Q: What is the target, and where does the binder sit?

A: It is shikimate kinase from Alphaproteobacteria. A 63-residue helical minibinder lies across several of its helices and loops. All structures and binding effects here come from computation, not measurement.

Q: Here is the target: MIEIIERTPVRPARTLLLIGPGGAGKSMLGVQLAPLLGRALIDLDHEFLGRIGDISTFIRDAGYASYKTRNAQLAGEIICEITTPAVLVASSGFMTPDNPPLALEANRALLASTYSICLLPTRSLETSASIIVERQLTRPFSSGRFREDARIRARYPVYAKLGDAIIFSTAPAIEIAKAVARFLHGRI

And the starting binder: NEEEEIKEMMEEFIELVKNGEATLDDKFEFVEEMDDFVDDEELAKKFMIELAEKLEEFEKEKQ

Predicted structure:
Amino acid sequence: MIEIIERTPVRPARTLLLIGPGGAGKSMLGVQLAPLLGRALIDLDHEFLGRIGDISTFIRDAGYASYKTRNAQLAGEIICEITTPAVLVASSGFMTPDNPPLALEANRALLASTYSICLLPTRSLETSASIIVERQLTRPFSSGRFREDARIRARYPVYAKLGDAIIFSTAPAIEIAKAVARFLHGRI
Amino acid sequence: NEEEEIKEMMEEFIELVKNGEATLDDKFEFVEEMDDFVDDEELAKKFMIELAEKLEEFEKEKQ
Repeated sequence: MIEIIERTPVRPARTLLLIGPGGAGKSMLGVQLAPLLGRALIDLDHEFLGRIGDISTFIRDAGYASYKTRNAQLAGEIICEITTPAVLVASSGFMTPDNPPLALEANRALLASTYSICLLPTRSLETSASIIVERQLTRPFSSGRFREDARIRARYPVYAKLGDAIIFSTAPAIEIAKAVARFLHGRI
Repeated sequence: NEEEEIKEMMEEFIELVKNGEATLDDKFEFVEEMDDFVDDEELAKKFMIELAEKLEEFEKEKQ
């Protein structure tokens, strides 16, 4: 099942911003959606590595707060550089309350300058937490069920309030991408 | 004890990197999880220093 809720009327936007918690599938959605729309795909984590450098080295030298601020500034720099339509995949920690004030300010400006699409598994926090925890536990490393559950329960309510549009689905990424492409058709 | 748990997670992740099994997405997620789970800022910094140093040593040994 794929449910798309339009919170803000679809409008032409140079950048479609994909947001959502870790384990929701936003990166794979970007991979599938960008070609269907004929848009470039930009992944913020990949851009950080290519333009700024290794995240662990950066945090060693400058700290977590500086990383979050620089990551938000990078997103703004990318938006200013884009000359063709793009799909931009945000970092999983986007807009979480632990971000420094400058990072939150920059990321709010990013939301205002893009058409944002949030991806969550279901309308239910309980069901979504269960789904995301199981997905996260299949990774080659694991923080354990308790920590993963606590993490998603903190983040889900934040993301549930974000997005010009919000998608609830656990369907394969290609099926979600097709539905989103139809949803956006002739309006972007 | 939390410090030992975090150290085990870090060592496991370093092995994944050395074996070529960790992706870039895995690294970003690991680093963000360290920030989320480690309340002690000094401890989080200590582990991030250790991670960066061990990965740099690995890269030098490959050359």

Would K27A/E32N/D36E/E56R likely compromise the binder's hold?

A: Yes, likely severely, and no reliable pose emerges. Originally, binder Lys27 pairs with target Asp54, and binder Glu56 with target Arg60. Losing both salt bridges and setting arginine against arginine may hurt, though no change is isolated.

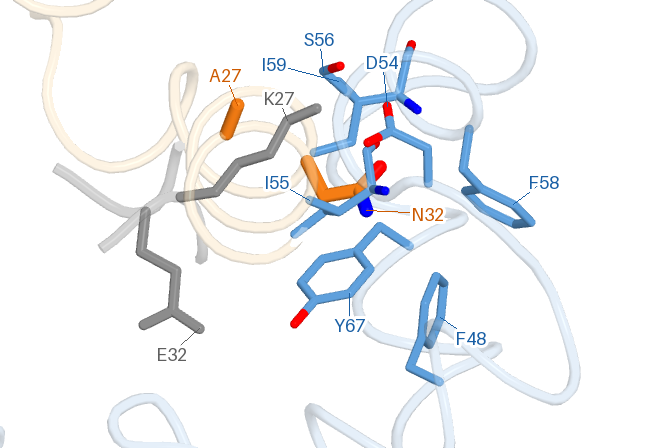
E32N and K27A laid onto the earlier pose, old side chains gray and new orange, with target residues including Asp54, Ile55 and Tyr67 in blue. The close-ups each come from a single predicted structure, whose polar contacts are dashed; the text follows the consensus of the predictions, so the two can differ.

Q: Which better describes E32K: stronger than the running best, or weaker?

A: Far weaker, by prediction, with no dependable pose. Binder Glu32, on helix 2, only grazes target Arg151 and Arg155, but a lysine there would plausibly be repelled.

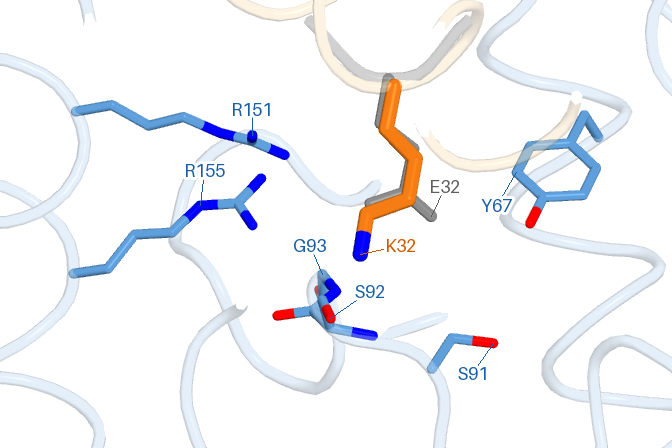
E32K laid onto the earlier pose, near target Tyr67, Arg151 and Arg155.

Q: Does E12W favour binding or disfavour it?

A: It is predicted to disfavour it. Binder Glu12, on helix 1, merely brushes target Pro140, and the variant's placement is uncertain, so the contacts offer no explanation.

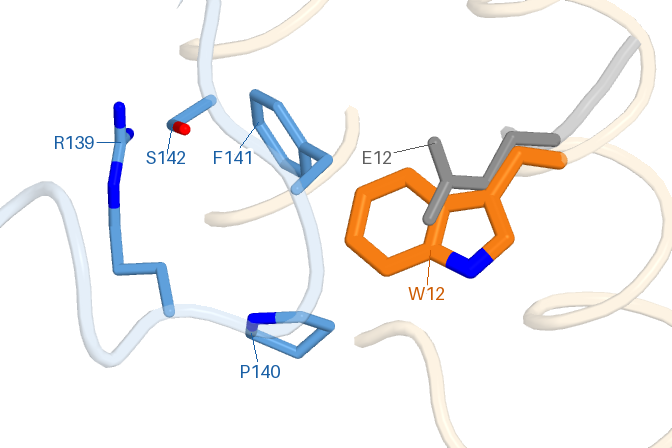
E12W beside target Pro140 and Phe141.

Q: Rank E33M against the running best: which binds more strongly?

A: The variant is predicted to be far stronger and becomes the running best. On helix 2, binder Glu33 bridges target Arg139 and Arg151 but sits near the like-charged Glu148. Methionine instead rests against target Phe141 and Ser143, while binder Asp26 picks up target Arg139. Nonpolar packing and less repulsion probably outweigh the lost bridges.

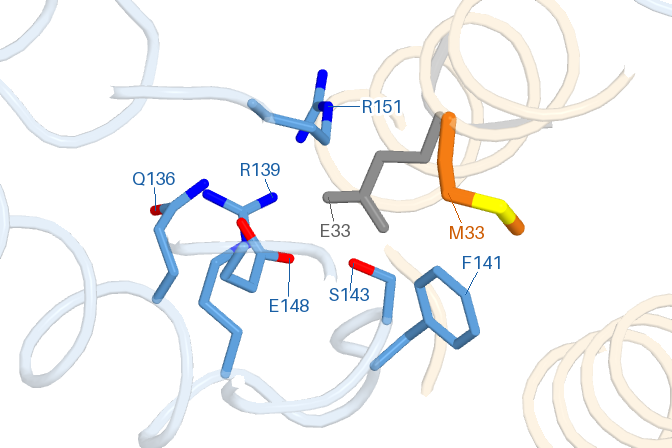
E33M among target Phe141, Ser143, Glu148 and Arg151.

Q: Would F37D likely loosen the hold?

A: Yes, it is expected to. Binder Phe37, on helix 2, lies against target Arg147, Ala150 and Arg151. Aspartate gains a salt bridge to Arg151 and a hydrogen bond to target Ser143, but these apparently cannot replace the ring's broad surface.

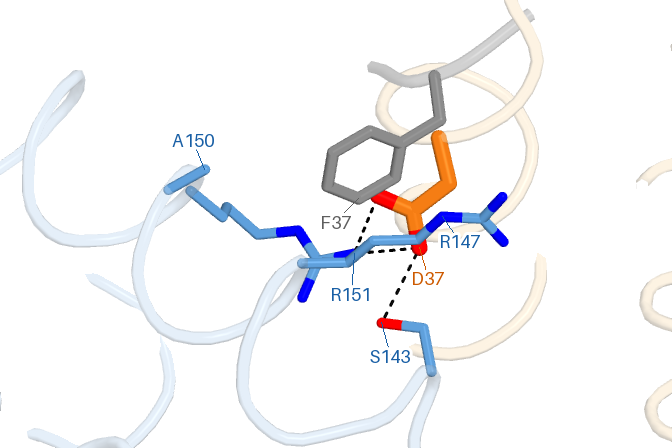
F37D near target Ser143, Arg147, Ala150 and Arg151.

Q: Is D35S a stronger binder than the running best, or a weaker one?

A: A weaker one, as modelled. Binder Asp35, on helix 2, touches target Tyr64 and pairs with Lys68. Serine hydrogen-bonds to Tyr64 but loses that pairing, and binder Glu32 loses its bridge to target Arg151. The small side chain may offer too little in exchange.

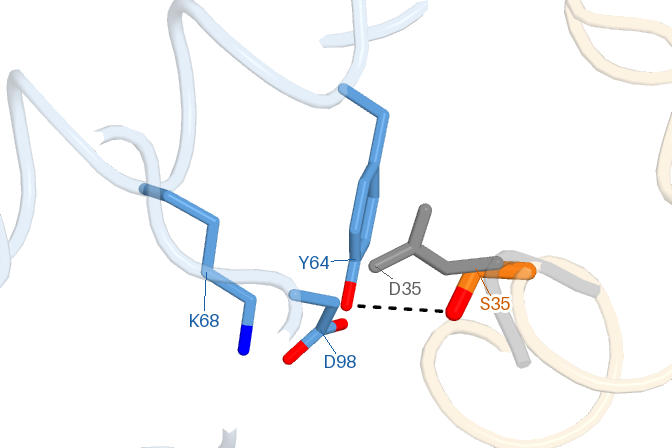
D35S with target Tyr64, Lys68 and Asp98.

Q: Does L16E/K27Q/E29D/D35S favour binding or disfavour it?

A: The prediction strongly disfavours it. Binder Leu16, on helix 1, covers target Pro140 and Phe141, whereas glutamate reaches only Pro140. Bridges to target Asp54 and Lys68 vanish, and binder position 29 switches from target Arg151 to Arg139. Several losses probably add up.

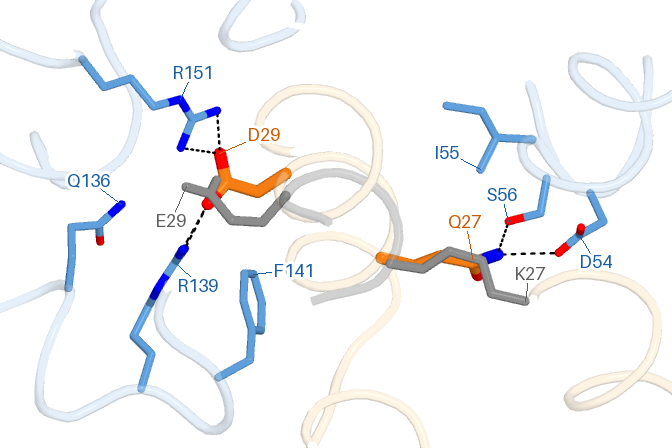
E29D and K27Q near target Asp54, Arg139 and Arg151.

Q: Which binds more strongly, L24F/E32K/M48F/A52F or the running best?

A: The running best, by a wide predicted margin; the variant has no trustworthy pose. Binder Glu32 now bridges target Arg151 and Arg155, and reversing its charge has already fared badly alone. The three new rings might also crowd target Leu49, Ile59 and Arg60.

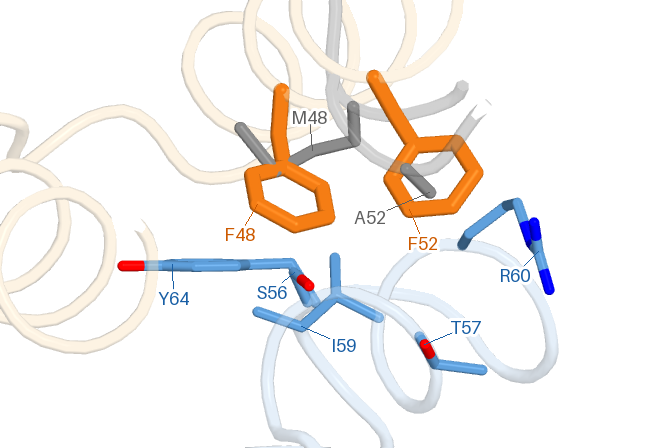
M48F and A52F beside target Ile59, Arg60 and Tyr64.

Q: Would K27Q likely compromise the hold?

A: Yes, the modelled hold weakens. Binder Lys27, on helix 2, forms a salt bridge with target Asp54. Glutamine keeps the contact with target Ile55 and hydrogen-bonds to Asp54 and Ser56, suggesting that the positive charge itself matters.

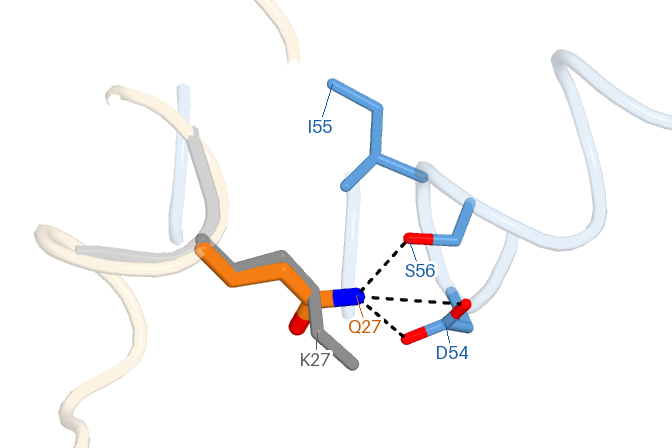
K27Q with target Asp54, Ile55 and Ser56.

Q: Which better describes F13V/E21M/K27F/F28Y: stronger or weaker?

A: Much weaker in the prediction, with no settled pose. Binder Phe13 normally meets target Phe141, and binder Phe28 nestles against target Asp45, Ile55 and Tyr67. Altering both rings while removing the Asp54 bridge could explain it, though their shares are unknown.

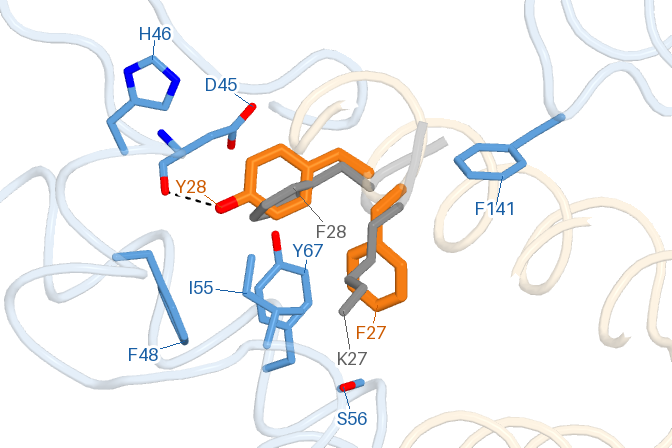
F28Y and K27F near target Asp45, Ile55 and Tyr67.

Q: Does D26Q/E29Q/D36Q/M48I favour binding or disfavour it?

A: It heavily disfavours computed binding, leaving the pose unresolved. The three binder acids pair with target Arg139, Arg151 and Arg155, and neutral glutamines cannot form salt bridges. Branching at binder position 48, against target Ile59 and Tyr64, may also contribute.

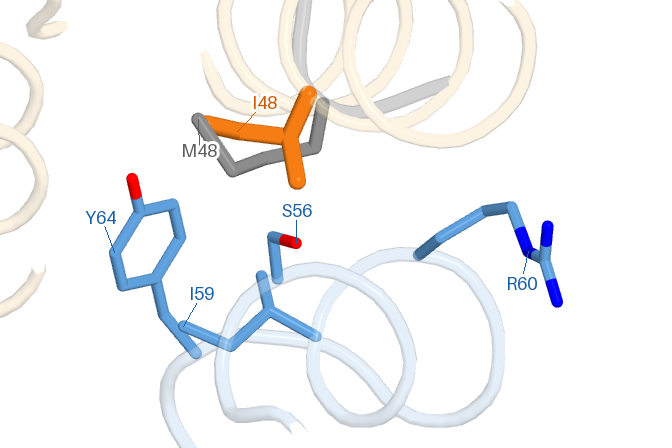
M48I laid onto the earlier pose, beside target Ile59 and Tyr64.

Q: How does V31I rank against the running best?

A: They look equivalent in the prediction, so valine stays. Binder Val31, on helix 2, already touches target Ile55 and Tyr64. Isoleucine keeps both and reaches target Ser56, to no evident benefit.

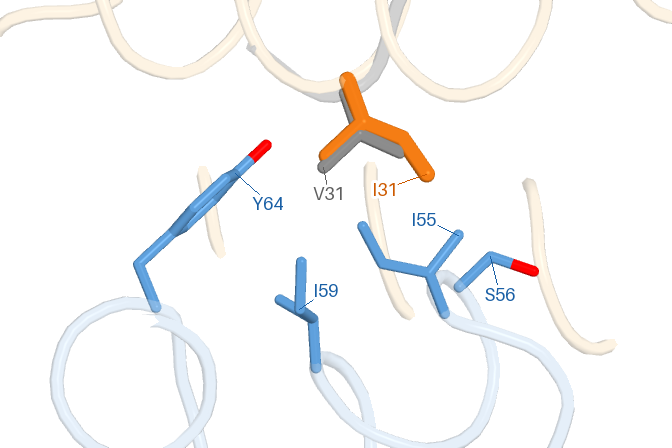
V31I among target Ile55, Ser56 and Tyr64.

Q: Would D35H likely compromise the hold?

A: Unlikely; the predicted hold tightens, and the change is kept. Binder His35 gives up the bridge to target Lys68 and removes a negative charge near Asp98, as serine does. But it rests against target Ile59 as well as Tyr64, so the ring's larger surface may make the difference.

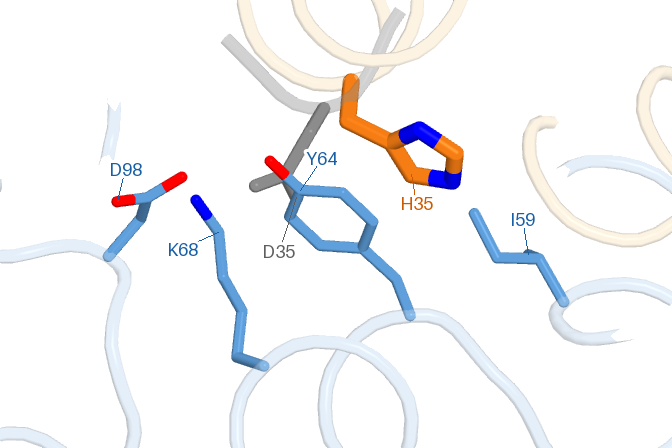
D35H with target Ile59, Tyr64, Lys68 and Asp98.

Q: Is E5P/F30Y/F37L/E56T stronger than the running best, or weaker?

A: Far weaker, as computed. Binder positions 5 and 56 lose their bridges to target Arg147 and Arg60, and binder Leu37 falls short of target Arg151. Binder Tyr30 still meets target Phe141. Proline might additionally disturb helix 1.

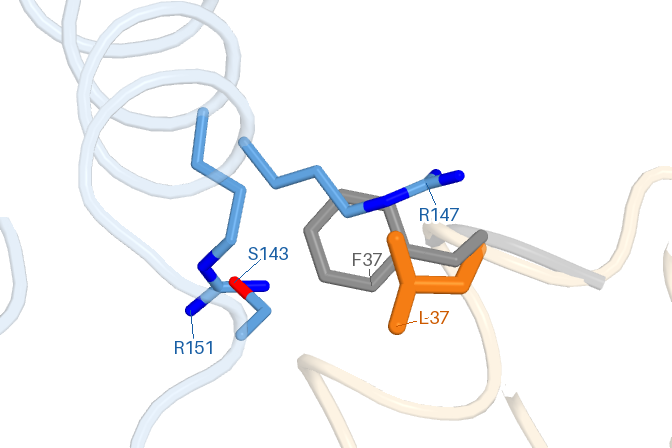
F37L near target Ser143, Arg147 and Arg151.

Q: Does M9L favour binding or disfavour it?

A: It favours predicted binding and is carried forward. Binder Met9, on helix 1, touches target Ser143; leucine adds Phe141. Its branched shape may fit this loop more snugly.

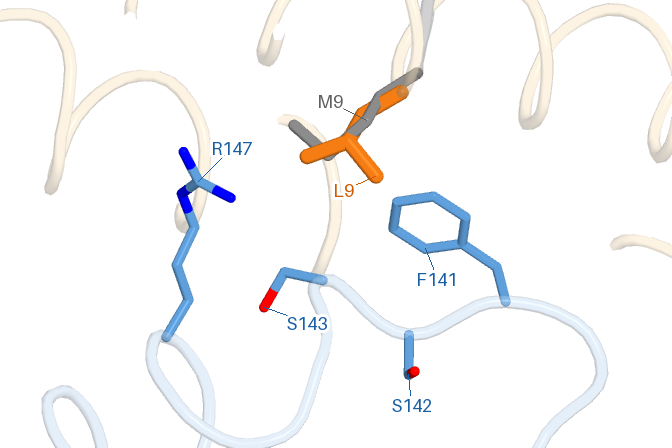
M9L beside target Phe141, Ser143 and Arg147.

Q: Rank I6L/K27L/F37E/E56A against the running best: which is stronger?

A: The running best is predicted to bind far more strongly. Bridges to target Asp54 and Arg60 disappear. Binder Glu37 pairs with target Arg147 but abandons Ala150 and Arg151, which echoes F37D, although the changes cannot be separated.

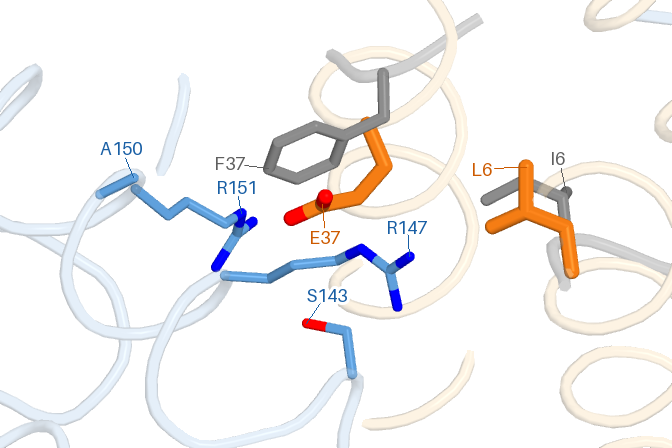
F37E and I6L near target Arg147, Ala150 and Arg151.

Q: Would D25S/E29D/D36E/K45H likely loosen the hold?

A: Unlikely; it is expected to tighten, and all four are kept. Binder Ser25 removes a like charge near target Asp45, while binder Asp29 retains the bridge to target Arg151. The binder's longer Glu36 reaches target Arg155 as well as Arg151, and its His45, on helix 3, adds a hydrogen bond to target Arg60's backbone. Any of these could contribute.

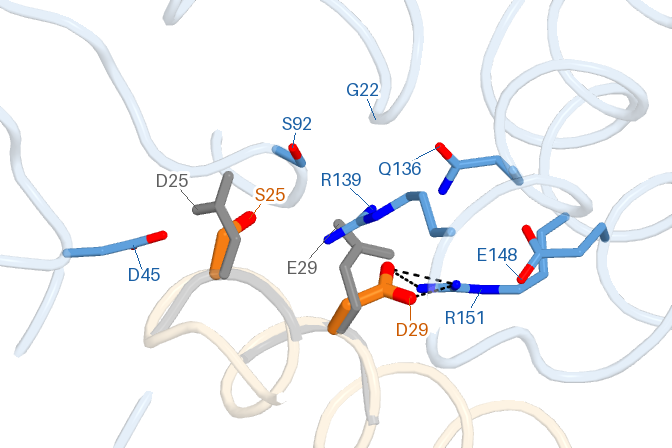
E29D and D25S near target Asp45, Arg139, Glu148 and Arg151.

Q: Which better describes L24I: stronger or weaker?

A: Neither; modelled binding is about equal, so leucine stays. At this helix 2 position, both isomers touch target Asp45, His46 and Leu49.

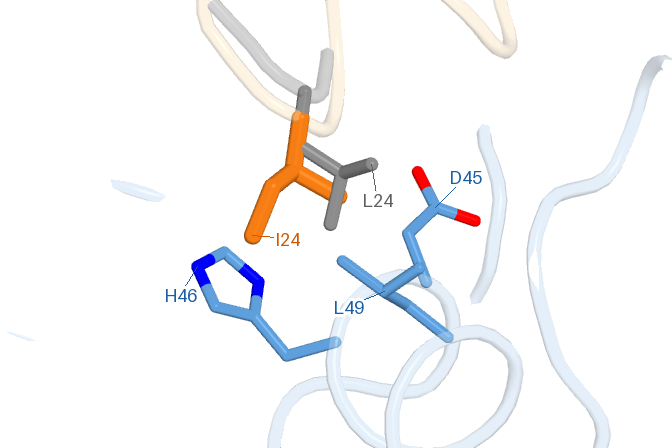
L24I with target Asp45, His46 and Leu49.

Q: Which design is best overall?

A: The one carrying M9L/D25S/E29D/E33M/D35H/D36E/K45H. It has a confidently modelled interface and is predicted to bind far better than the start.

Its sequence is: NEEEEIKELMEEFIELVKNGEATLSDKFDFVEMMHEFVDDEELAHKFMIELAEKLEEFEKEKQ

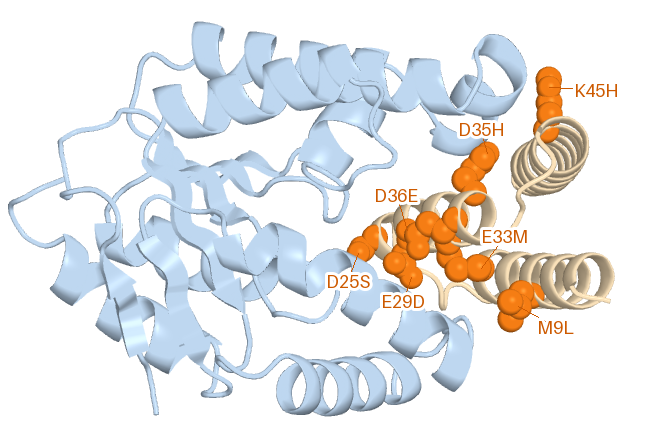
The final complex, target pale blue and binder pale orange, with side chains that differ from the start as orange spheres.

Q: What does this target want from a binder?

A: The predictions favour nonpolar packing framed by matched charges. Binder Leu9, Phe13, Leu16 and Phe30 surround target Phe141, with binder Met33 preferred to glutamate nearby. Binder Phe28, Val31 and His35 cover the patch around target Ile55 and Tyr64, and binder Phe37 lays a broad ring against target Arg147 and Arg151.

For charge, they favour acids at binder positions 26, 29, 32 and 36, facing target Arg139, Arg151 and Arg155, and a lysine at binder position 27 for target Asp54. Binder Glu56 seems worth keeping opposite target Arg60, though it only changes in company with others. They disfavour lysine at binder position 32, a neutral residue at 27, serine at 35, tryptophan at 12, and an acid at 37, even when that acid makes a new salt bridge.